Mutating a minibinder against Clostridium enterocin A immunity protein

Target sequence: MESKKTLETIEMDLSSIEKRVNEIITLSLKAIKEDPSLEKEILNAFMTTSSRISNYFFRETENTNTEHVGKAIVKYAMFKKF

Starting binder, 75 residues: SEETRELIKLFKELVEKVEKPEEGEKAFLKMFLFILKISGNIAIAFFIANFLYQYAKRYPDKEALELVKELEEEA

The two are predicted to dock like this:
Amino acid sequence: MESKKTLETIEMDLSSIEKRVNEIITLSLKAIKEDPSLEKEILNAFMTTSSRISNYFFRETENTNTEHVGKAIVKYAMFKKF
Amino acid sequence: SEETRELIKLFKELVEKVEKPEEGEKAFLKMFLFILKISGNIAIAFFIANFLYQYAKRYPDKEALELVKELEEEA
Repeated sequence: MESKKTLETIEMDLSSIEKRVNEIITLSLKAIKEDPSLEKEILNAFMTTSSRISNYFFRETENTNTEHVGKAIVKYAMFKKF
Repeated sequence: SEETRELIKLFKELVEKVEKPEEGEKAFLKMFLFILKISGNIAIAFFIANFLYQYAKRYPDKEALELVKELEEEA
């Protein structure tokens, strides 16, 4: 029961983040089209942010002794769970 | 599937080339573009390719290569 509610919260929050990221992508592409000199800085911001998120993820799997979750995300990607 | 085999091949390339900056970036780009092609979603391609790249950077030696071997056997 609490696990179901936790999962629902996680799913809702992830969905909200996806929507926000899509909006940021749309804004970023428009900005680059209007001012090509922004391309490098905007792309660097995306790459830097993504690297910090993924690093935090893998670091936390080590800190919580759940390294199998880090391996699992790679396997899910290979078998197209996306 | 054929797409899974290509993904594993591209991941193996990431693992093998991650320590060589230009080659690693090229391998990342190949992975990103392939995921974009099969998913049609830039956000998915961006996050998945980065997770795979960071895994390869964090576990570049025995562990990452062992995972590649497991994936090849499971495919």

The site on the target was mostly helical. It included a hydrophobic patch around Ile25, Phe46 and Met47, a polar stretch at Ser50, Ser51 and Ser54, and more nonpolar surface at Phe57, Phe58, Val74, Met78 and the loop residue Phe82. Target Arg59, Glu62, Lys71, Lys75 and Lys80 supplied charges. All structures and binding outcomes described here were computed, and none was measured. Each variant was made from and compared with the baseline, the best design up to that point.

1. F47H/A75I lowered predicted affinity and was dropped. Binder Phe47, in helix 3, had rested against target Val21 and Ile53, while the terminal Ala75 only grazed target Phe79. The variant could not be placed reliably on the target. A polar histidine may have suited those aliphatic neighbours poorly, but the mutations were not tested separately.

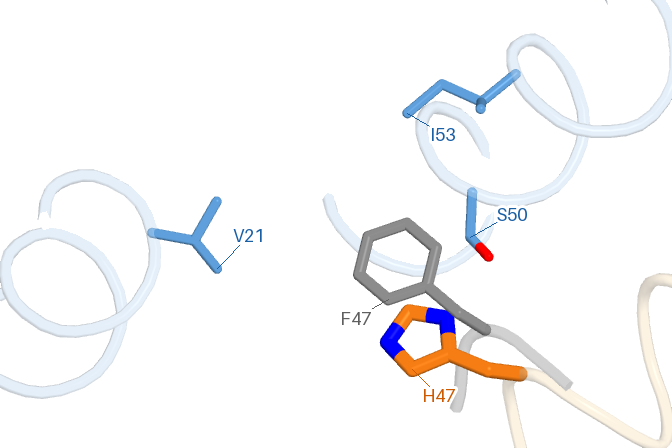
F47H, with the old side chain in gray, the new one in orange, and target Val21, Ser50 and Ile53 in blue. In every panel, a dashed line is a polar contact in that particular model; the description keeps to bonds found in a majority of the models.

2. F11V gave a large predicted loss and was rejected. The ring of binder Phe11, in helix 1, had lain against target Val74 and Met78, and with valine no dependable binding mode emerged. Valine is also hydrophobic, but it was probably too short to cover that surface.

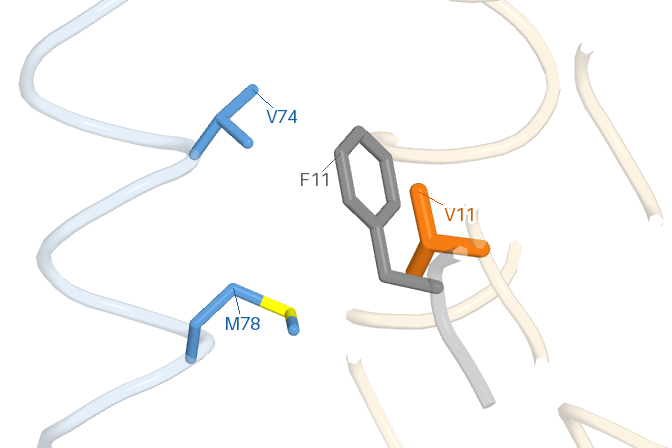
F11V beside target Val74 and Met78.

3. L7F/K9R was predicted to be harmful, so the starting design remained the baseline. In binder helix 1, Leu7 had touched target Met78, whereas Lys9 had no regular partner. The new complex was too uncertain to read contacts from. A rigid ring at position 7 may have crowded the interface, though the arginine could not be ruled out.

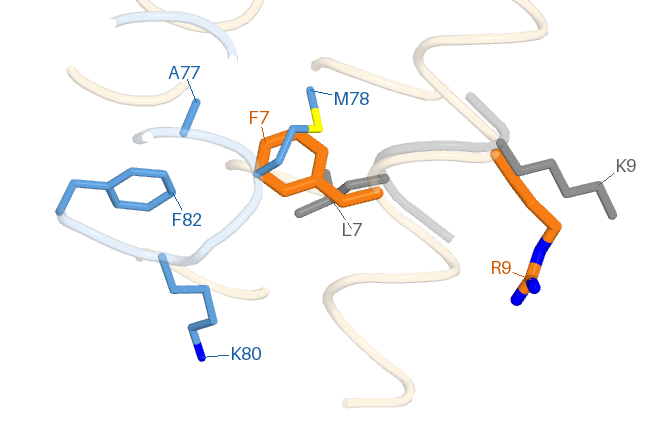
L7F/K9R with target Ala77, Met78, Lys80 and Phe82.

4. I35V raised predicted affinity and became the baseline. This helix 2 position contacted target Phe82 both before and after losing a carbon. Elsewhere, binder Leu7, Ile48 and Asn50 gained contacts with target Lys80, Ala77 and Ser51, respectively. The smaller side chain may have let the binder settle closer while staying nonpolar beside the ring.

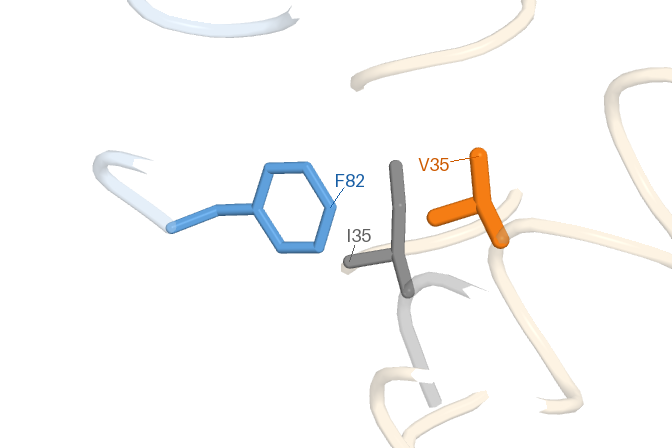
I35V next to target Phe82.

5. The predicted effect of M31I/F46I was negative, and the pair was discarded. Binder position 31 had no lasting contact in either form, and binder position 46 still met target Phe46 and Met47. Binder Thr4 gained packing against target Met78, but target Lys80 lost its salt bridge to binder Glu3 and its contact with binder Leu7. Contacts at the mutated positions did not explain the result.

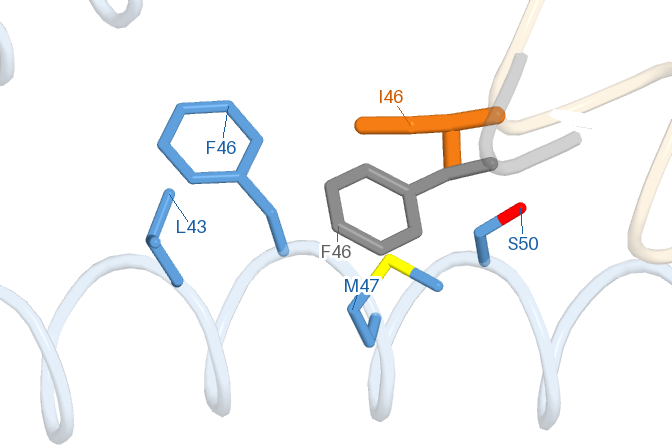
Binder F46I among target Leu43, Phe46, Met47 and Ser50.

6. I44T/I48K was expected to reduce affinity sharply and was not kept. In binder helix 3, Thr44 lost the contact that isoleucine had made with target Phe82. Binder Lys48 stayed against target Ala77 and Phe82 and added hydrogen bonds to the target backbone at Ala77 and Lys80. Meanwhile, binder Glu3 lost its salt bridge to target Lys80, and binder Thr4 its hydrogen bond to target Met78. The new bonds plausibly failed to repay the cost of putting a charge in nonpolar surroundings.

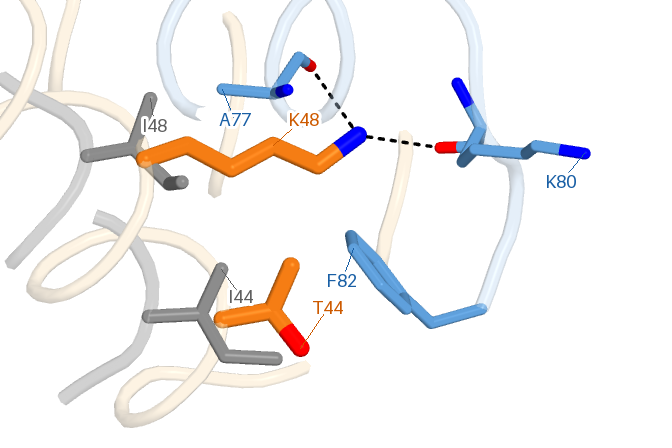
I44T/I48K with target Ala77, Lys80 and Phe82.

7. R5K left predicted affinity about the same and was not adopted. Neither side chain at this helix 1 position consistently reached the target, and the positive charge was preserved.

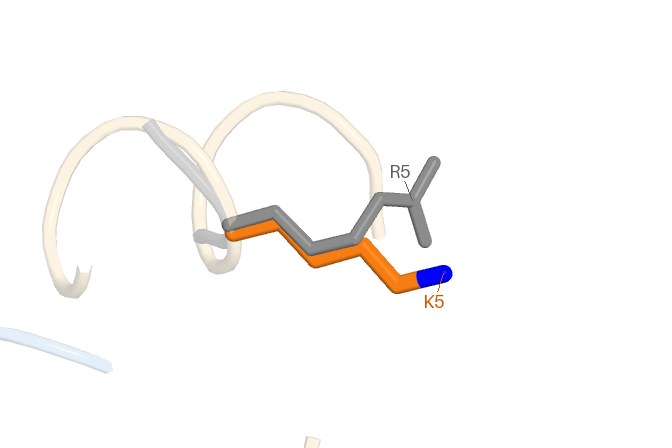
R5K, with no target residue near enough to draw.

8. F46A/K69R produced a predicted gain, and both mutations joined I35V in the baseline. Binder Ala46 still touched target Phe46 but no longer Met47, and binder position 69 stayed out of the interface. Binder Phe32, Ile42 and Ala43 picked up target Met47, Leu43 and Phe46, respectively, although binder Glu70 lost packing against target Lys75. Removing bulk that isoleucine had partly retained may have let the neighbours approach, but F46A was not tested alone.

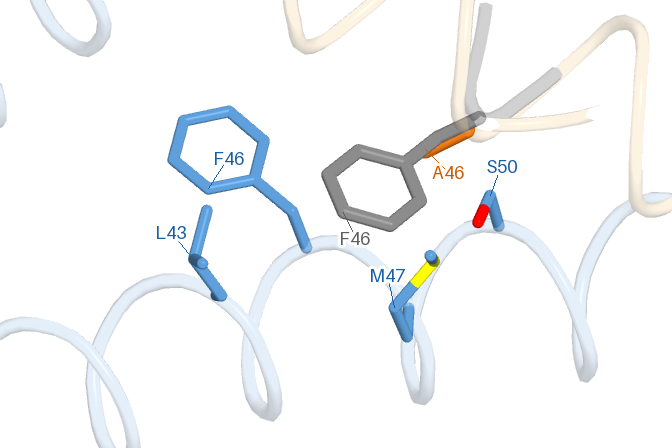
Binder F46A facing target Leu43, Phe46, Met47 and Ser50.

9. E3Q was predicted to be harmless but no improvement, and the baseline stood. Binder Glu3, in helix 1, had no persistent contact in this baseline, while glutamine hydrogen-bonded to the backbone of target Lys80. That bond may have been worth little more than the bonds to water it replaced.

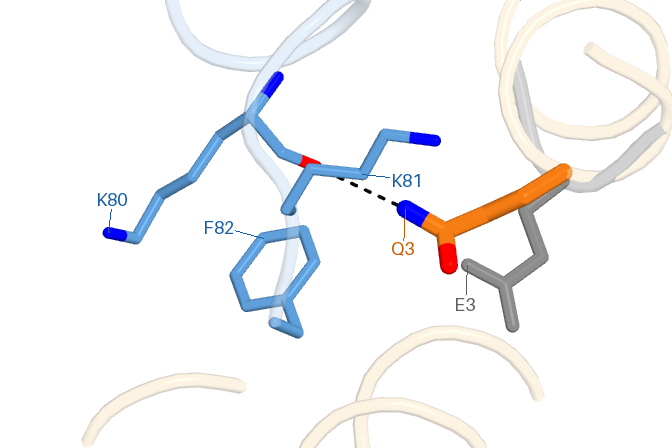
E3Q near target Lys80, Lys81 and Phe82.

10. With A46H/F51L, predicted affinity was far lower, and the variant was rejected. In helix 3, binder Phe51 had nestled among target Ser54, Phe57, Phe58 and Ile73, and binder Ala46 had touched target Phe46. No trustworthy arrangement of the new complex was found. Leucine may have underfilled the aromatic pocket, histidine may have restored unwanted bulk, or both.

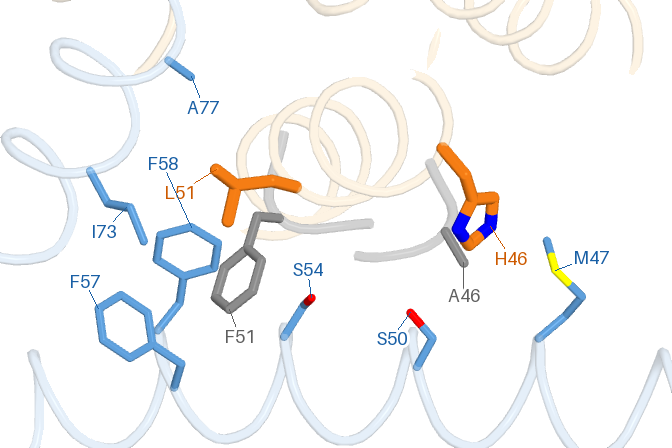
A46H/F51L with target residues including Met47, Ser54, Phe57, Phe58 and Ile73.

11. I38K/E70K brought a predicted loss and was set aside. Binder Ile38, in helix 2, had leaned on target Phe82, which lysine only brushed. In helix 4, binder Lys70 gave up the salt bridges from Glu70 to target Lys71 and Lys75, and binder Leu67 lost contact with those lysines too. Poorer packing and charge repulsion could each have contributed.

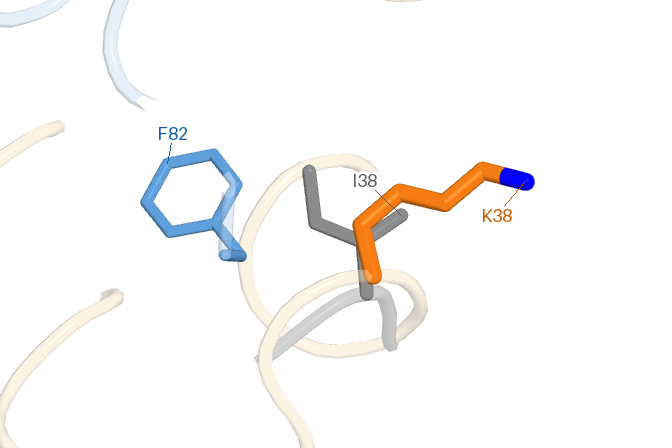
I38K beside target Phe82.

12. I42P/I48V was predicted to be harmful and went no further. Binder Pro42 lost the contact of Ile42 with target Leu43, while binder Val48 kept target Phe82 but no longer reached Ala77. Binder Val35 and Ala43 also parted from target Phe82 and Phe46, respectively. Proline may have disturbed helix 3, and valine may have left a gap.

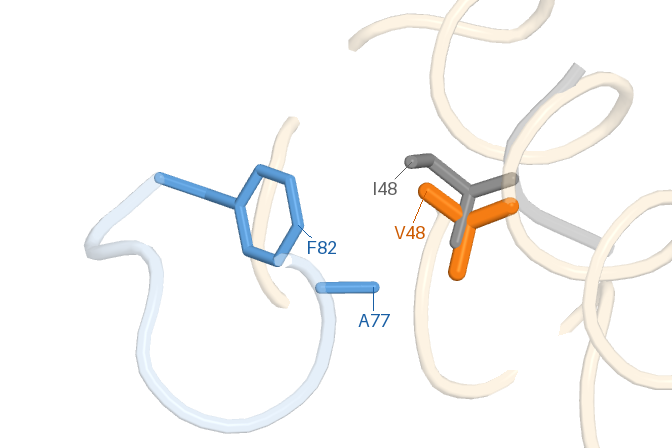
I48V with target Ala77 and Phe82.

13. A43S had a negative predicted effect and was dropped. Binder Ala43, in helix 3, had fitted against target Ile25 and Phe46, whereas serine made only glancing contact with target Val21 and Ile25. This hydrophobic patch probably offered the hydroxyl nothing to replace its water.

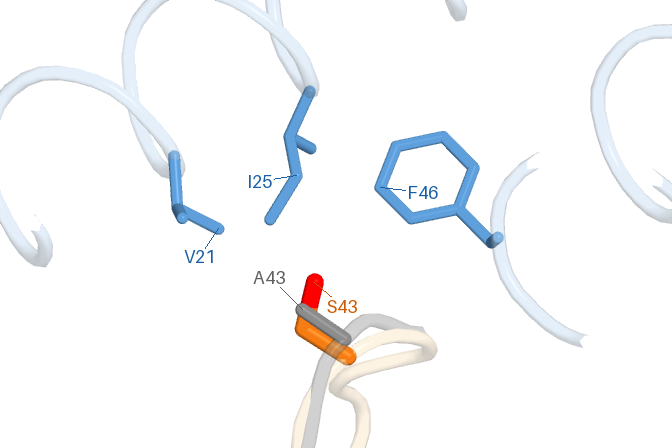
A43S among target Val21, Ile25 and Phe46.

14. N50D was expected to reduce affinity and was not kept. Like asparagine, binder Asp50 in helix 3 hydrogen-bonded to target Ser50 and touched Ser50 and Ser51, and it added a bond to the Ser51 backbone. Other contacts appeared, including binder Ala46 with target Met47, while binder Ala43 lost target Phe46. Stripping water from a carboxylate may have cost more than the added contacts returned.

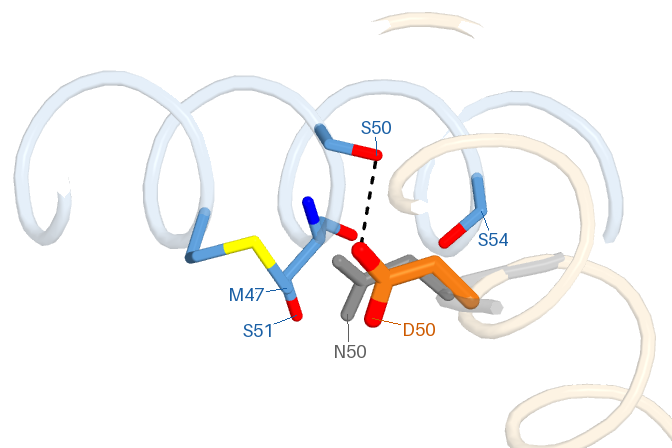
N50D with target Met47, Ser50, Ser51 and Ser54.

15. Predicted affinity was lower for F51D, leaving the baseline unchanged. Binder Asp51 hydrogen-bonded to target Ser54 and still touched Phe58, but lost the ring's contacts with target Phe57 and Ile73. A small charged group seemed a poor substitute for aromatic packing.

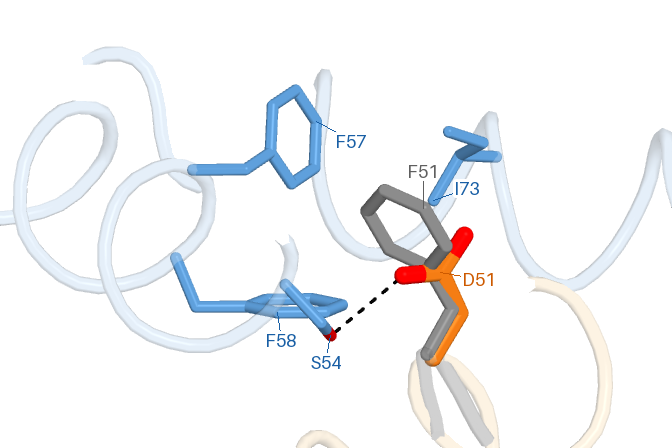
F51D amid target Ser54, Phe57, Phe58 and Ile73.

16. R58E was predicted to be roughly neutral and was not carried forward. This helix 3 position stayed against target Phe58 and traded a salt bridge with target Glu62 for one with Arg59. The new glutamate also sat near the like charge of target Glu62, which lost its hydrogen bond to binder Tyr59. These effects may have cancelled.

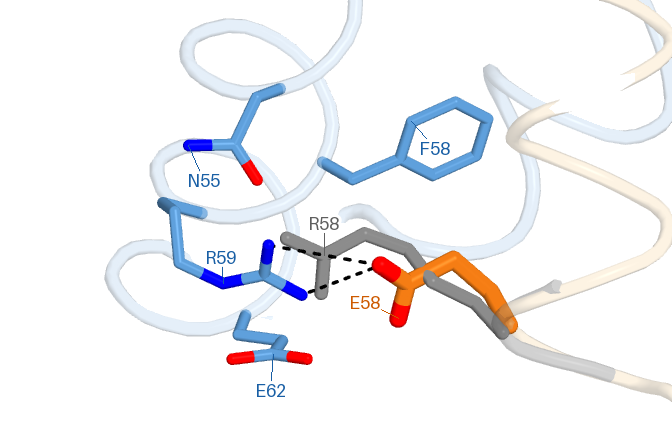
R58E near target Asn55, Phe58, Arg59 and Glu62.

17. I44T/L52I made little difference to predicted affinity, and the baseline held. Binder Thr44 retained contact with target Phe82 this time. Further along helix 3, Ile52 kept target Met78 and exchanged target Val74 for Ala77. Tolerance of threonine here suggested that I48K was the main problem in variant 6.

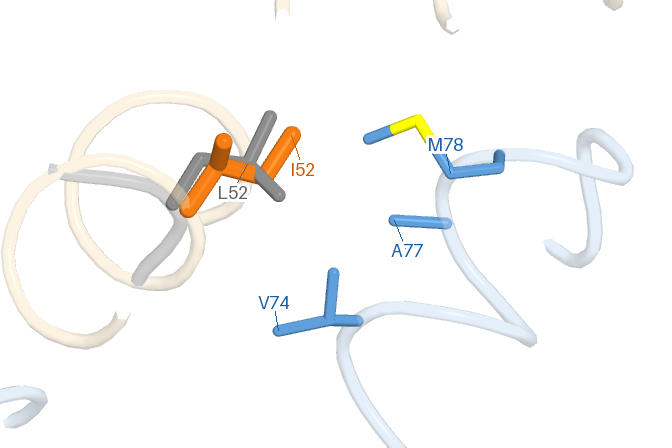
L52I with target Val74, Ala77 and Met78.

18. L7R gave neither a clear predicted gain nor a loss and was not adopted. Binder Arg7 kept leucine's contact with target Met78, reached target Phe82, and hydrogen-bonded to the target backbone at Ala77, Met78 and Lys80. Binder Val35 and Ile48 lost target Phe82 and Ala77, respectively, so arginine may simply have displaced existing packing.

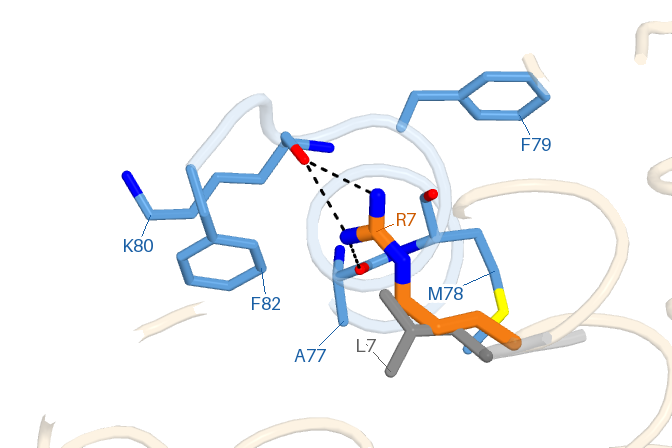
L7R alongside target Ala77, Met78, Phe79, Lys80 and Phe82.

19. F28K/L29N was expected to enhance affinity greatly and became the baseline. In binder helix 2, Lys28 lay against target Met47 as phenylalanine had, and Asn29 just reached that methionine, whereas Leu29 had lacked a regular partner. Binder Ala46 gained contact with target Met47, binder Asn50 hydrogen-bonded to that residue's backbone, and the backbone of binder Phe51 bonded to target Ser54. Binder Gln54 lost contact with target Asn55. A slimmer, flexible side chain at position 28 may have let helix 3 seat more closely, but neither mutation was isolated.

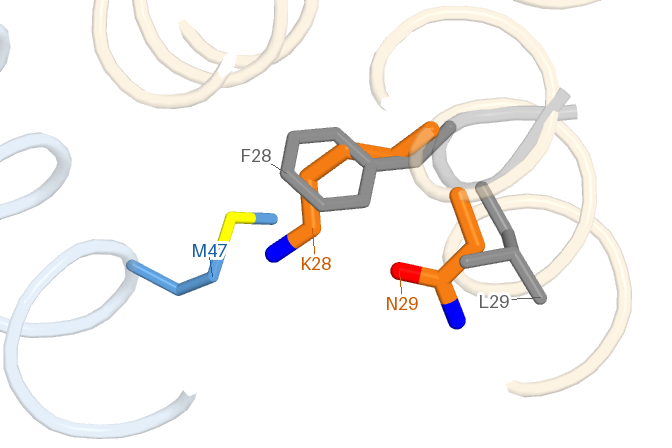
F28K/L29N beside target Met47.

The best design overall carried F28K/L29N/I35V/F46A/K69R. Its interface was modelled with confidence, and its predicted affinity was far higher than that of the starting binder.

Final sequence: SEETRELIKLFKELVEKVEKPEEGEKAKNKMFLFVLKISGNIAIAAFIANFLYQYAKRYPDKEALELVRELEEEA

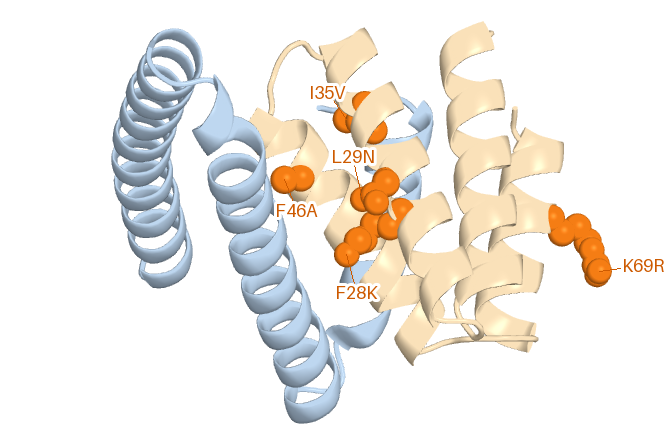
The whole final complex, with the target in pale blue, the binder in pale orange, and side chains that differ from the start as orange spheres.

Against this target, the predictions favored a hydrophobic interface with aromatic anchors: binder Phe11 on target Val74 and Met78, and binder Phe51 among target Phe57, Phe58 and Ile73. Around target Phe82 they favored aliphatic side chains, namely binder Val35, Ile38 and Ile48, with threonine apparently tolerated at position 44. Facing target Phe46, small nonpolar residues did best, with alanine at binder positions 43 and 46. Near target Met47, binder Lys28 and Asn29 were favored as a pair.

Among polar contacts, the predictions preferred neutral Asn50 on the binder opposite the target serines, and were consistent with keeping binder Glu70 opposite target Lys71 and Lys75. Binder positions 3, 5, 7 and 58 each accepted a polar or charged replacement without predicted benefit. The mutations to avoid were those that shrank the aromatic anchors, added a hydroxyl at position 43 or put a negative charge at 50 or 51. Paired mutations also cast doubt on lysine at 38, 48 or 70, proline at 42 and histidine at 47. Extra hydrogen bonds brought no predicted gain when they came with a charge in the core of the interface or with displaced hydrophobic packing.